# Side-chain replacements in a minibinder against a bacterial N-acetyltransferase

The starting design was a 94-residue minibinder that lay across its target, the [ribosomal protein bS18]-alanine N-acetyltransferase of an Oscillospiraceae bacterium, using a strand, a loop and two helices. All structures and changes in binding described here were computed, and none was measured.

Target sequence: MHSNHIEALARLEEECFSEPWSFESLANELYNPIAVFYVAEFDGEVCGYAGMHHIVDECYVTNIAVTKKHRRKGVATHLLKKLIAYAKEHDCSLITLEVRKSNTAAIGFYESNGFETEGERRDFYRNPTENALIMTLRF

Starting design: MKIIPAKRPRAKFSDKLRRVKKIFKKAEREYLAGRFRDEEEVLLYVVDEIREVGIEDLSDHEMEIVSGMFLFFGRRNNLDEKAVRKFLRKLLEN

Folding the sequences together gives this model.
């Protein structure tokens, strides 16, 4: 992967999140042997990405992000389906993630893709402080 | 639209690495159950348990996987990043 792709992902992170991953963190994830990434492009431009960690028989979603320009056009669904396909190909038993309890749009998105809430982590997020729901898709 | 896998090395999970994963899973369960006094106690527990697995013969690639798991454990459990890196350095130094 070119450094230009990491820069595009860093800009997307800054667009999408109040606590974005830095350029350095994204670069480190490129060389992380448990990291799995998919990039969505439209007309040669990065419009979204999804990442997770593959640890033996489980996958842990790190981020799914789509540019404001391309939201509500199925990009996130296609990216999530790639993560699910990867997990199935590698005989994983589940994919799991954390989401802000107040993020009803993301919760609905994951529920429509077969994820179920399995737990809650107190004060997991900052700025503002908020609980996380643990959402899991089991195969 | 076109979806492209970004560059990713494929991890291979030996029996030692599976044992390391089990250590992190147990540590997470016990930490969330309040069975460690603080972050440093759980991080020390993980270091000690991983050393008992016998990591001195792991390849550089396998040690990168252990390091990745360690950092992931810290982030997933909202542990202080400086403490996590301090204990990871202790593990890597033998």
């Amino acid at each position: 992967m070119h450094s230009n792709h990491i820069e595009a992902l860093a800009r997307l992170e800054e667009e999408c999140f109040s606590e974005p991953w830095s350029f350095e963190s994204l670069a480190n994830e490129l060389y992380n042997p448990i990291a799995v990434f998919y990039v969505a492009e439209f007309d040669g431009e990065v419009c979204g990405y999804a990442g997770m960690h593959h640890i033996v028989d489980e996958c842990y979603v790190t981020n799914i992000a789509v540019t404001k320009k391309h939201r509500r056009k199925g990009v996130a669904t296609h990216l999530l389906k790639k993560l699910i396909a990867y997990a199935k190909e590698h005989d994983c038993s589940l994919i799991t993630l954390e989401v802000r309890k107040s993020n009803t749009a993301a919760i609905g998105f994951y529920e429509s893709n077969g994820f179920e809430t399995e737990g809650e982590r107190r004060d997991f997020y900052r700025n503002p402080t908020e609980n996380a729901l643990i959402m899991t898709l089991r195969f | 639209m076109k979806i492209i896998p970004a560059k990713r090395p494929r991890a291979k999970f030996s029996d030692k690495l599976r044992r390391v994963k089990k250590i992190f899973k147990k540590a997470e369960r016990e930490y969330l159950a309040g069975r460690f006094r603080d972050e440093e106690e759980v991080l020390l527990y993980v270091v000690d348990e991983i050393r008992e697995v016998g990591i001195e013969d792991l390849s550089d690639h396998e040690m990168e996987i252990v390091s990745g798991m360690f950092l992931f454990f810290g982030r997933r459990n909202n542990l202080d990043e400086k403490a996590v890196r301090k204990f990871l350095r202790k593990l890597l130094e033998n």

The binder's N-terminal strand paired with the target strand bearing Phe37, Val39 and Glu41. The following loop laid binder Phe13 against target Ile55 and Val56. The first helix formed salt bridges with target Asp57, Glu58 and Arg121, while the third rested on target Pro33, His53, Ile55 and Tyr60.

## The paired strand and its surroundings

K2H+A6L was predicted to be advantageous and became the parent sequence. Binder His2 kept the backbone hydrogen bond to target Glu41. Where Ala6 had touched target Met1 and Phe37, Leu6 met target His5, Leu30, Phe37 and Val39. The larger side chain probably covered this mostly nonpolar patch better, although neither replacement was tested alone.

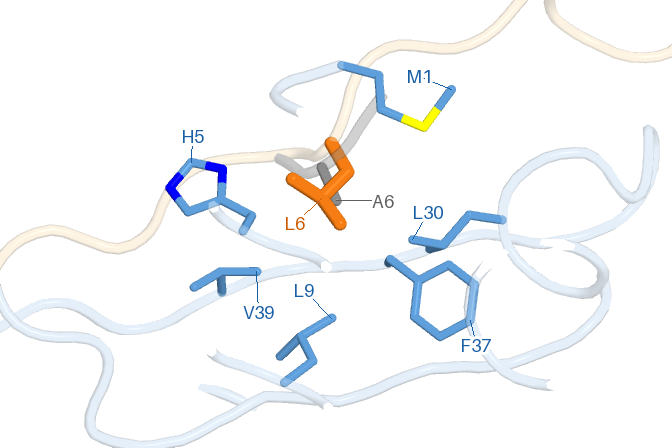
A6L beside target His5, Leu30, Phe37 and Val39, with the old side chain gray, the new one orange and target residues blue. Here and below, any dashes link polar atoms that lie close in one sampled model; some don't hold up in repeat predictions, and the text doesn't count them.

I3M+E64L came out behind in the prediction and was dropped. Binder Met3 retained contact with target Ala40, His78, Leu79 and Lys82 but lost Tyr38, and Leu64 touched target Pro33 as the glutamate had. A branched side chain may fit position 3 better, but either replacement could have been responsible.

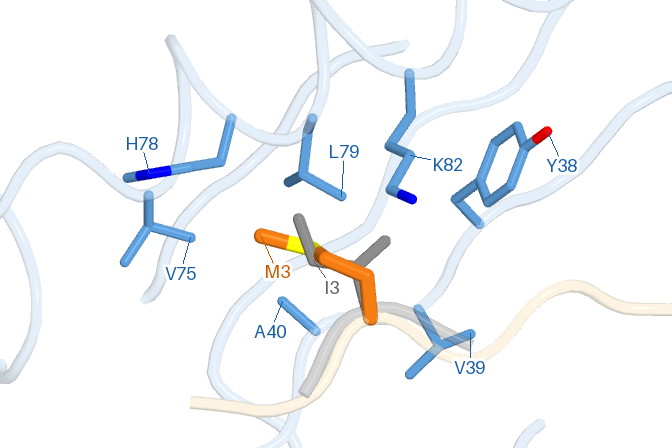
I3M among target Tyr38, Ala40, His78, Leu79 and Lys82.

With K7A+I65T, predicted binding was improved, and both replacements were kept. Neither lysine nor alanine at binder position 7 made a lasting contact, and Thr65 only grazed target Pro33 and Ile34, against which Ile65 had rested. Binder Ala11 gained a backbone hydrogen bond to target Pro33, so the pair may have helped the loop settle.

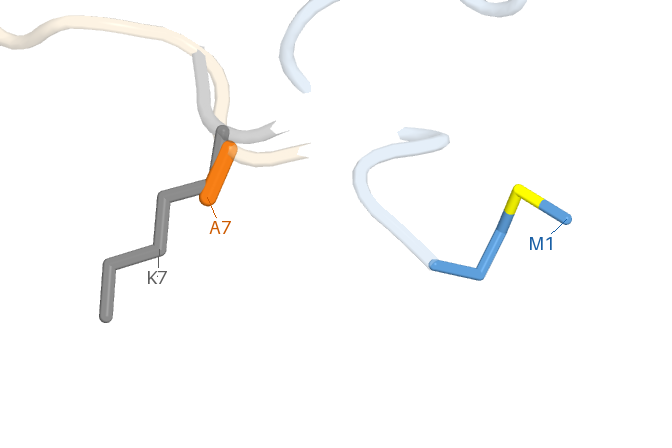
K7A with target Met1.

The predicted effect of L6S+F13M was strongly negative, and the parent sequence stayed as it was. Binder Ser6 held only target Phe37, losing His2, His5, Leu30 and Val39. Binder Met13 held only target Val56, losing Ile34, His54 and Ile55. The backbone bond from binder Ala11 also disappeared. Poorer burial of two hydrophobic patches was the likely cause, though their shares could not be separated.

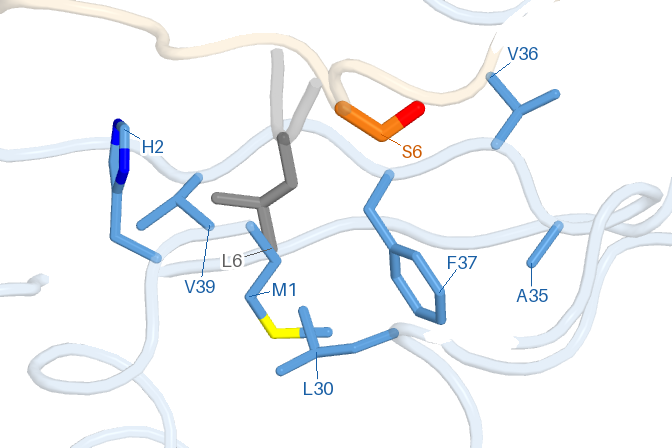
L6S near target His2, Leu30, Phe37 and Val39.

## The loops and the third helix

P9S+N78K gave a better predicted binder, which became the parent sequence. Binder Pro9 had scarcely reached target Pro33, whereas Ser9 hydrogen-bonded to the backbone of target Pro33 and Ala35 and lay against Ile34 and His54. Serine offers a backbone NH and a hydroxyl that proline lacks, which plausibly helped. Binder position 78, however, also changed, trading a hydrogen bond to the backbone of target Phe124 for packing against that residue.

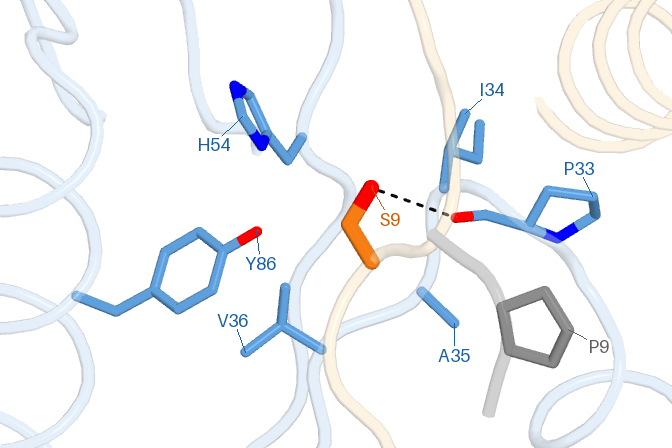
P9S, with the old binder overlaid on the new pose, beside target Pro33, Ile34, Ala35 and His54.

R75L left predicted binding unchanged and was not adopted. Both side chains leaned on target Trp21, suggesting that this contact did not need a positive charge.

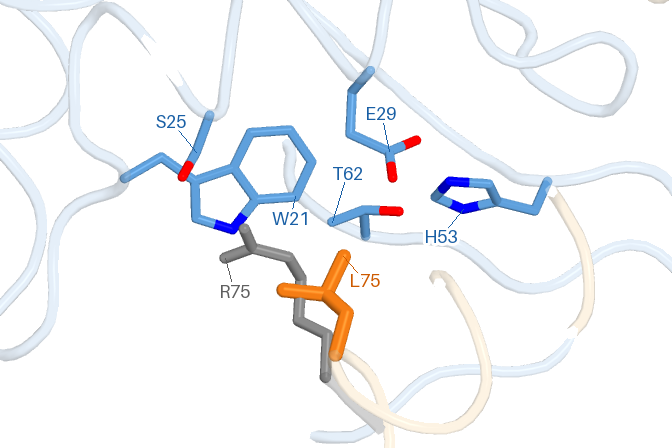
R75L near target Trp21, Ser25, Glu29 and Thr62.

F72S came out ahead in the prediction and was carried forward. Binder Phe72 had touched target Ile34, His53, Ile55 and Tyr60. Ser72 kept only target His53, but now hydrogen-bonded to it. Binder Met69 also regained target Ile55, and binder Arg76 a backbone hydrogen bond to target Arg121. A small polar partner apparently suited the histidine, and removing the ring may have let the helix seat better.

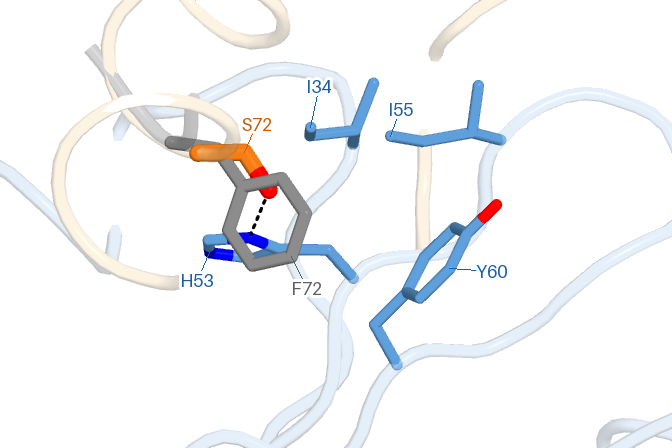
F72S facing target Ile34, His53, Ile55 and Tyr60.

## Side chains along the strand and helical face

L6V+R76K was predicted to be tolerated, without displacing the parent sequence. Binder Val6 covered target His5, Phe37 and Val39 but no longer His2 or Leu30. Binder Lys76 formed a salt bridge with target Glu98 while sitting near the like charge of target Arg121. These changes may have been minor or may have offset each other.

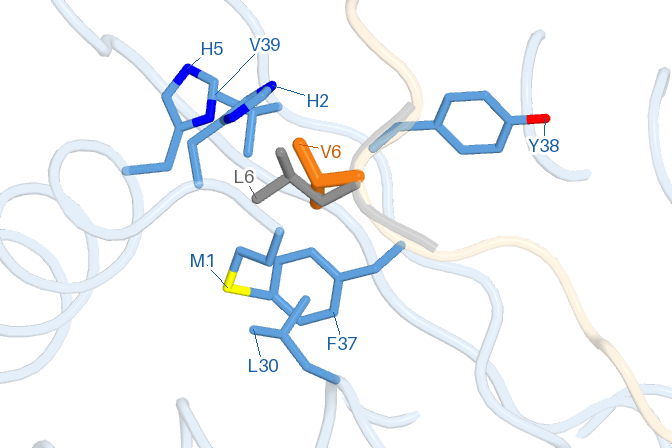
L6V beside target His2, His5, Leu30, Phe37 and Val39.

For I3V+E81P, the predicted effect was neutral, and neither replacement was kept. The shorter Val3 stayed against target Tyr38, Ala40 and Lys82 but fell short of His78 and Leu79. Binder Glu81 had only brushed target Ser25, so proline gave up little contact there.

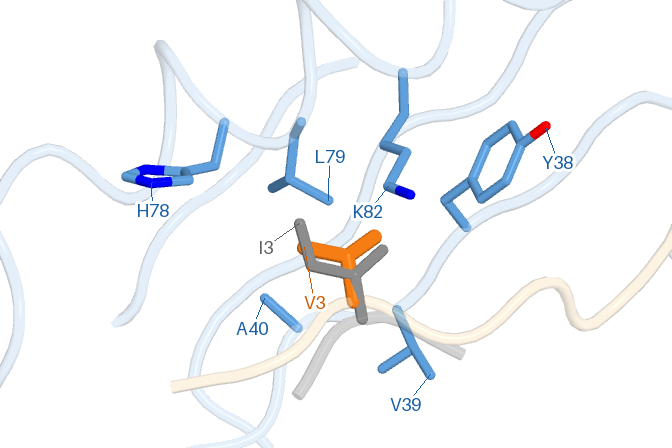
I3V among target Tyr38, Ala40, His78, Leu79 and Lys82.

T65S was predicted to be damaging and was discarded. Both side chains lay at the fringe of target Pro33 and Ile34, so their own contacts did not explain the result. Elsewhere, binder Leu6, Ala11 and Met69 lost packing against target His2, Pro33 and Ile34, respectively, although binder Phe13 gained some. The effect may have been indirect.

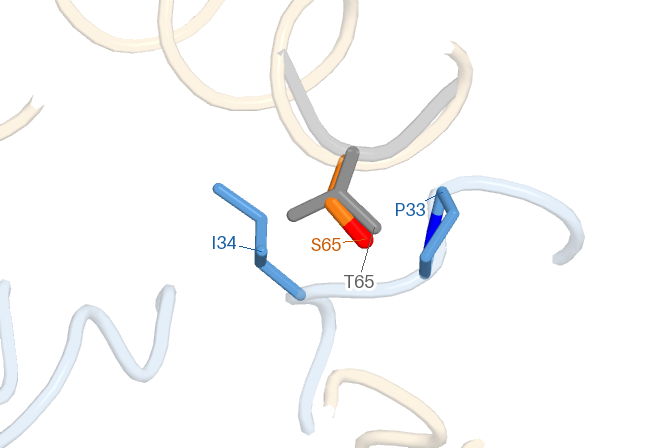
T65S next to target Pro33 and Ile34.

M1L came out level in the prediction, so methionine remained. Leucine preserved the contacts with target Val75 and His78, and losing the one with Ala40 appeared to matter little.

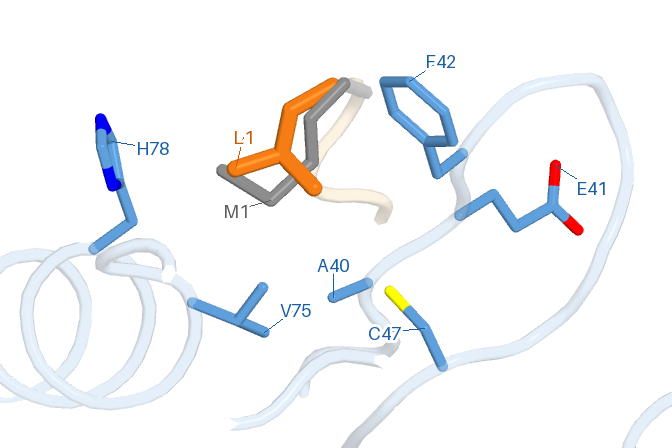
M1L near target Ala40, Val75 and His78.

Predicted binding was unchanged by R10I+R76Q, which was set aside. Binder Ile10 lost the arginine's hydrogen bond to the backbone of target Tyr31 but kept the backbone pairing with Pro33. Binder Gln76 preserved the contacts with target Tyr60 and Arg121. Neither positive charge seemed essential.

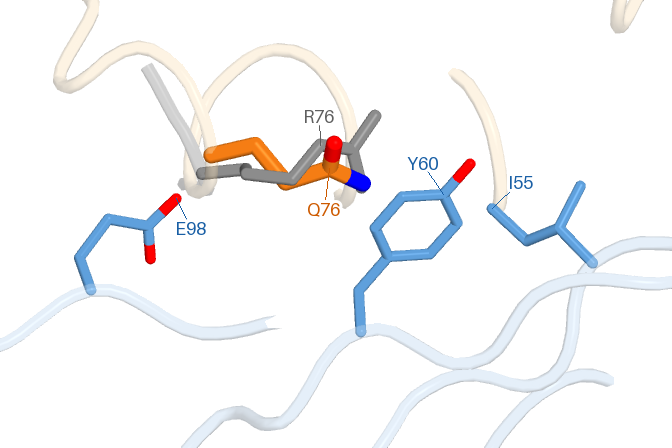
R76Q with target Ile55, Tyr60 and Glu98.

The I4L+L6F design was neither a better nor a poorer predicted binder and was not retained. Binder Leu4 kept its backbone bond to target Val39 but ceased packing against Glu41. Binder Phe6 spread farther, reaching target Met1, Ile6, Leu9 and Phe37, while binder Arg8 lost target Tyr38 and Tyr86. Wider coverage at one site thus brought no net gain.

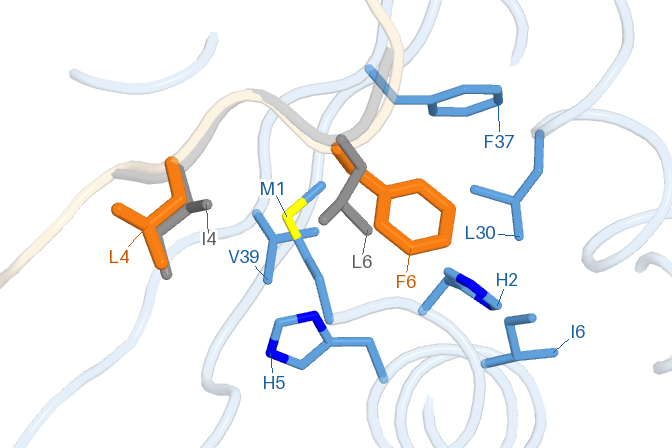
L6F and I4L beside target His5, Ile6, Leu30, Phe37 and Val39.

R8E had no appreciable predicted effect, and arginine stayed. Glutamate still hydrogen-bonded to target Tyr38 and rested on Tyr86. The salt bridge to target Glu89 vanished with the charge reversal, which suggested that it had contributed little.

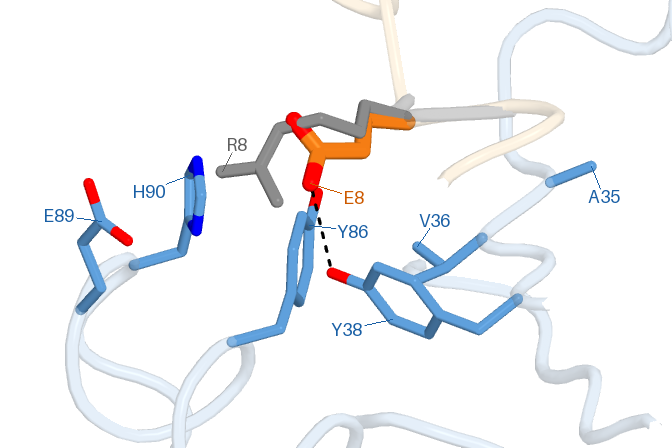
R8E near target Tyr38, Tyr86 and Glu89.

E64Q+R75F was predicted to be tolerated but was not taken up. Binder Gln64 touched target Pro33 as before, and Phe75 added target Thr62 to the existing Trp21 contact. Charge appeared dispensable at both positions.

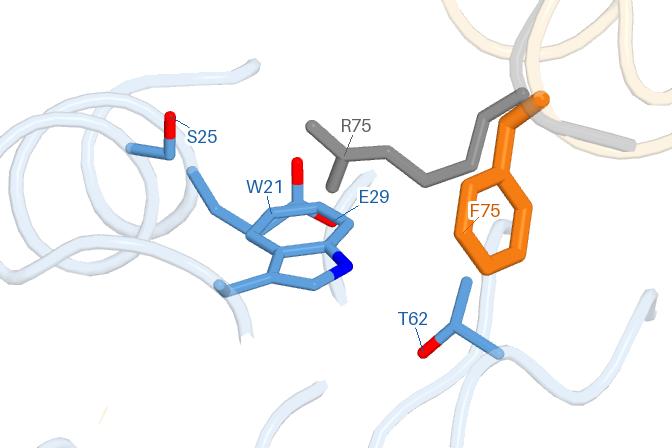
R75F with target Trp21, Ser25, Glu29 and Thr62.

L6Y+R8I matched the parent sequence in the prediction and did not replace it. Binder Tyr6 gained target Ile6, Leu9 and Phe37 while losing His2. Binder Ile8 merely lay against target Tyr38, without the arginine's hydrogen bond or salt bridge. Gains and losses may have balanced.

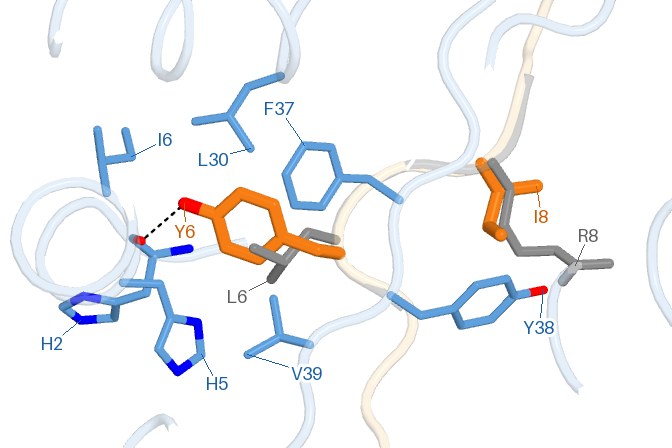
L6Y and R8I beside target His5, Ile6, Leu30, Phe37 and Tyr38.

## The whole interface

The best design carried K2H+A6L+K7A+P9S+I65T+F72S+N78K. It was a far better predicted binder than the starting design, and its interface was modelled with confidence.

Final design: MHIIPLARSRAKFSDKLRRVKKIFKKAEREYLAGRFRDEEEVLLYVVDEIREVGIEDLSDHEMETVSGMFLSFGRRNKLDEKAVRKFLRKLLEN

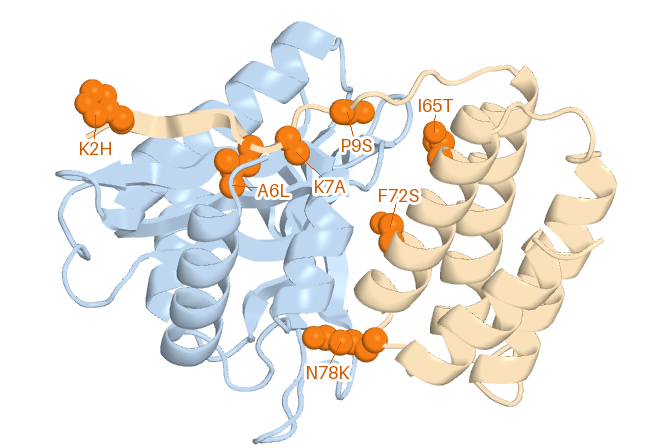
The final complex, with the target pale blue, the binder pale orange and side chains that differ from the start as orange spheres.

The predictions favored a binder strand paired with target Phe37, Val39 and Glu41, and a loop that continued the backbone bonding to target Ala35 and Pro33, with serine rather than proline at binder position 9. They favored a hydrophobic side chain larger than alanine at position 6, isoleucine or valine at position 3 against target Tyr38, and phenylalanine at position 13 over target Ile55 and Val56. These preferences were all inferred from paired replacements.

Single replacements supported serine at binder position 72, hydrogen-bonded to target His53, and threonine at position 65. Binder positions 1, 8, 10, 75 and 76 were permissive, and the first helix's salt bridges persisted but were never tested. The predictions argued against phenylalanine at 72, serine at 65, the I3M+E64L pair and, most strongly, giving up hydrophobic coverage at positions 6 and 13 together.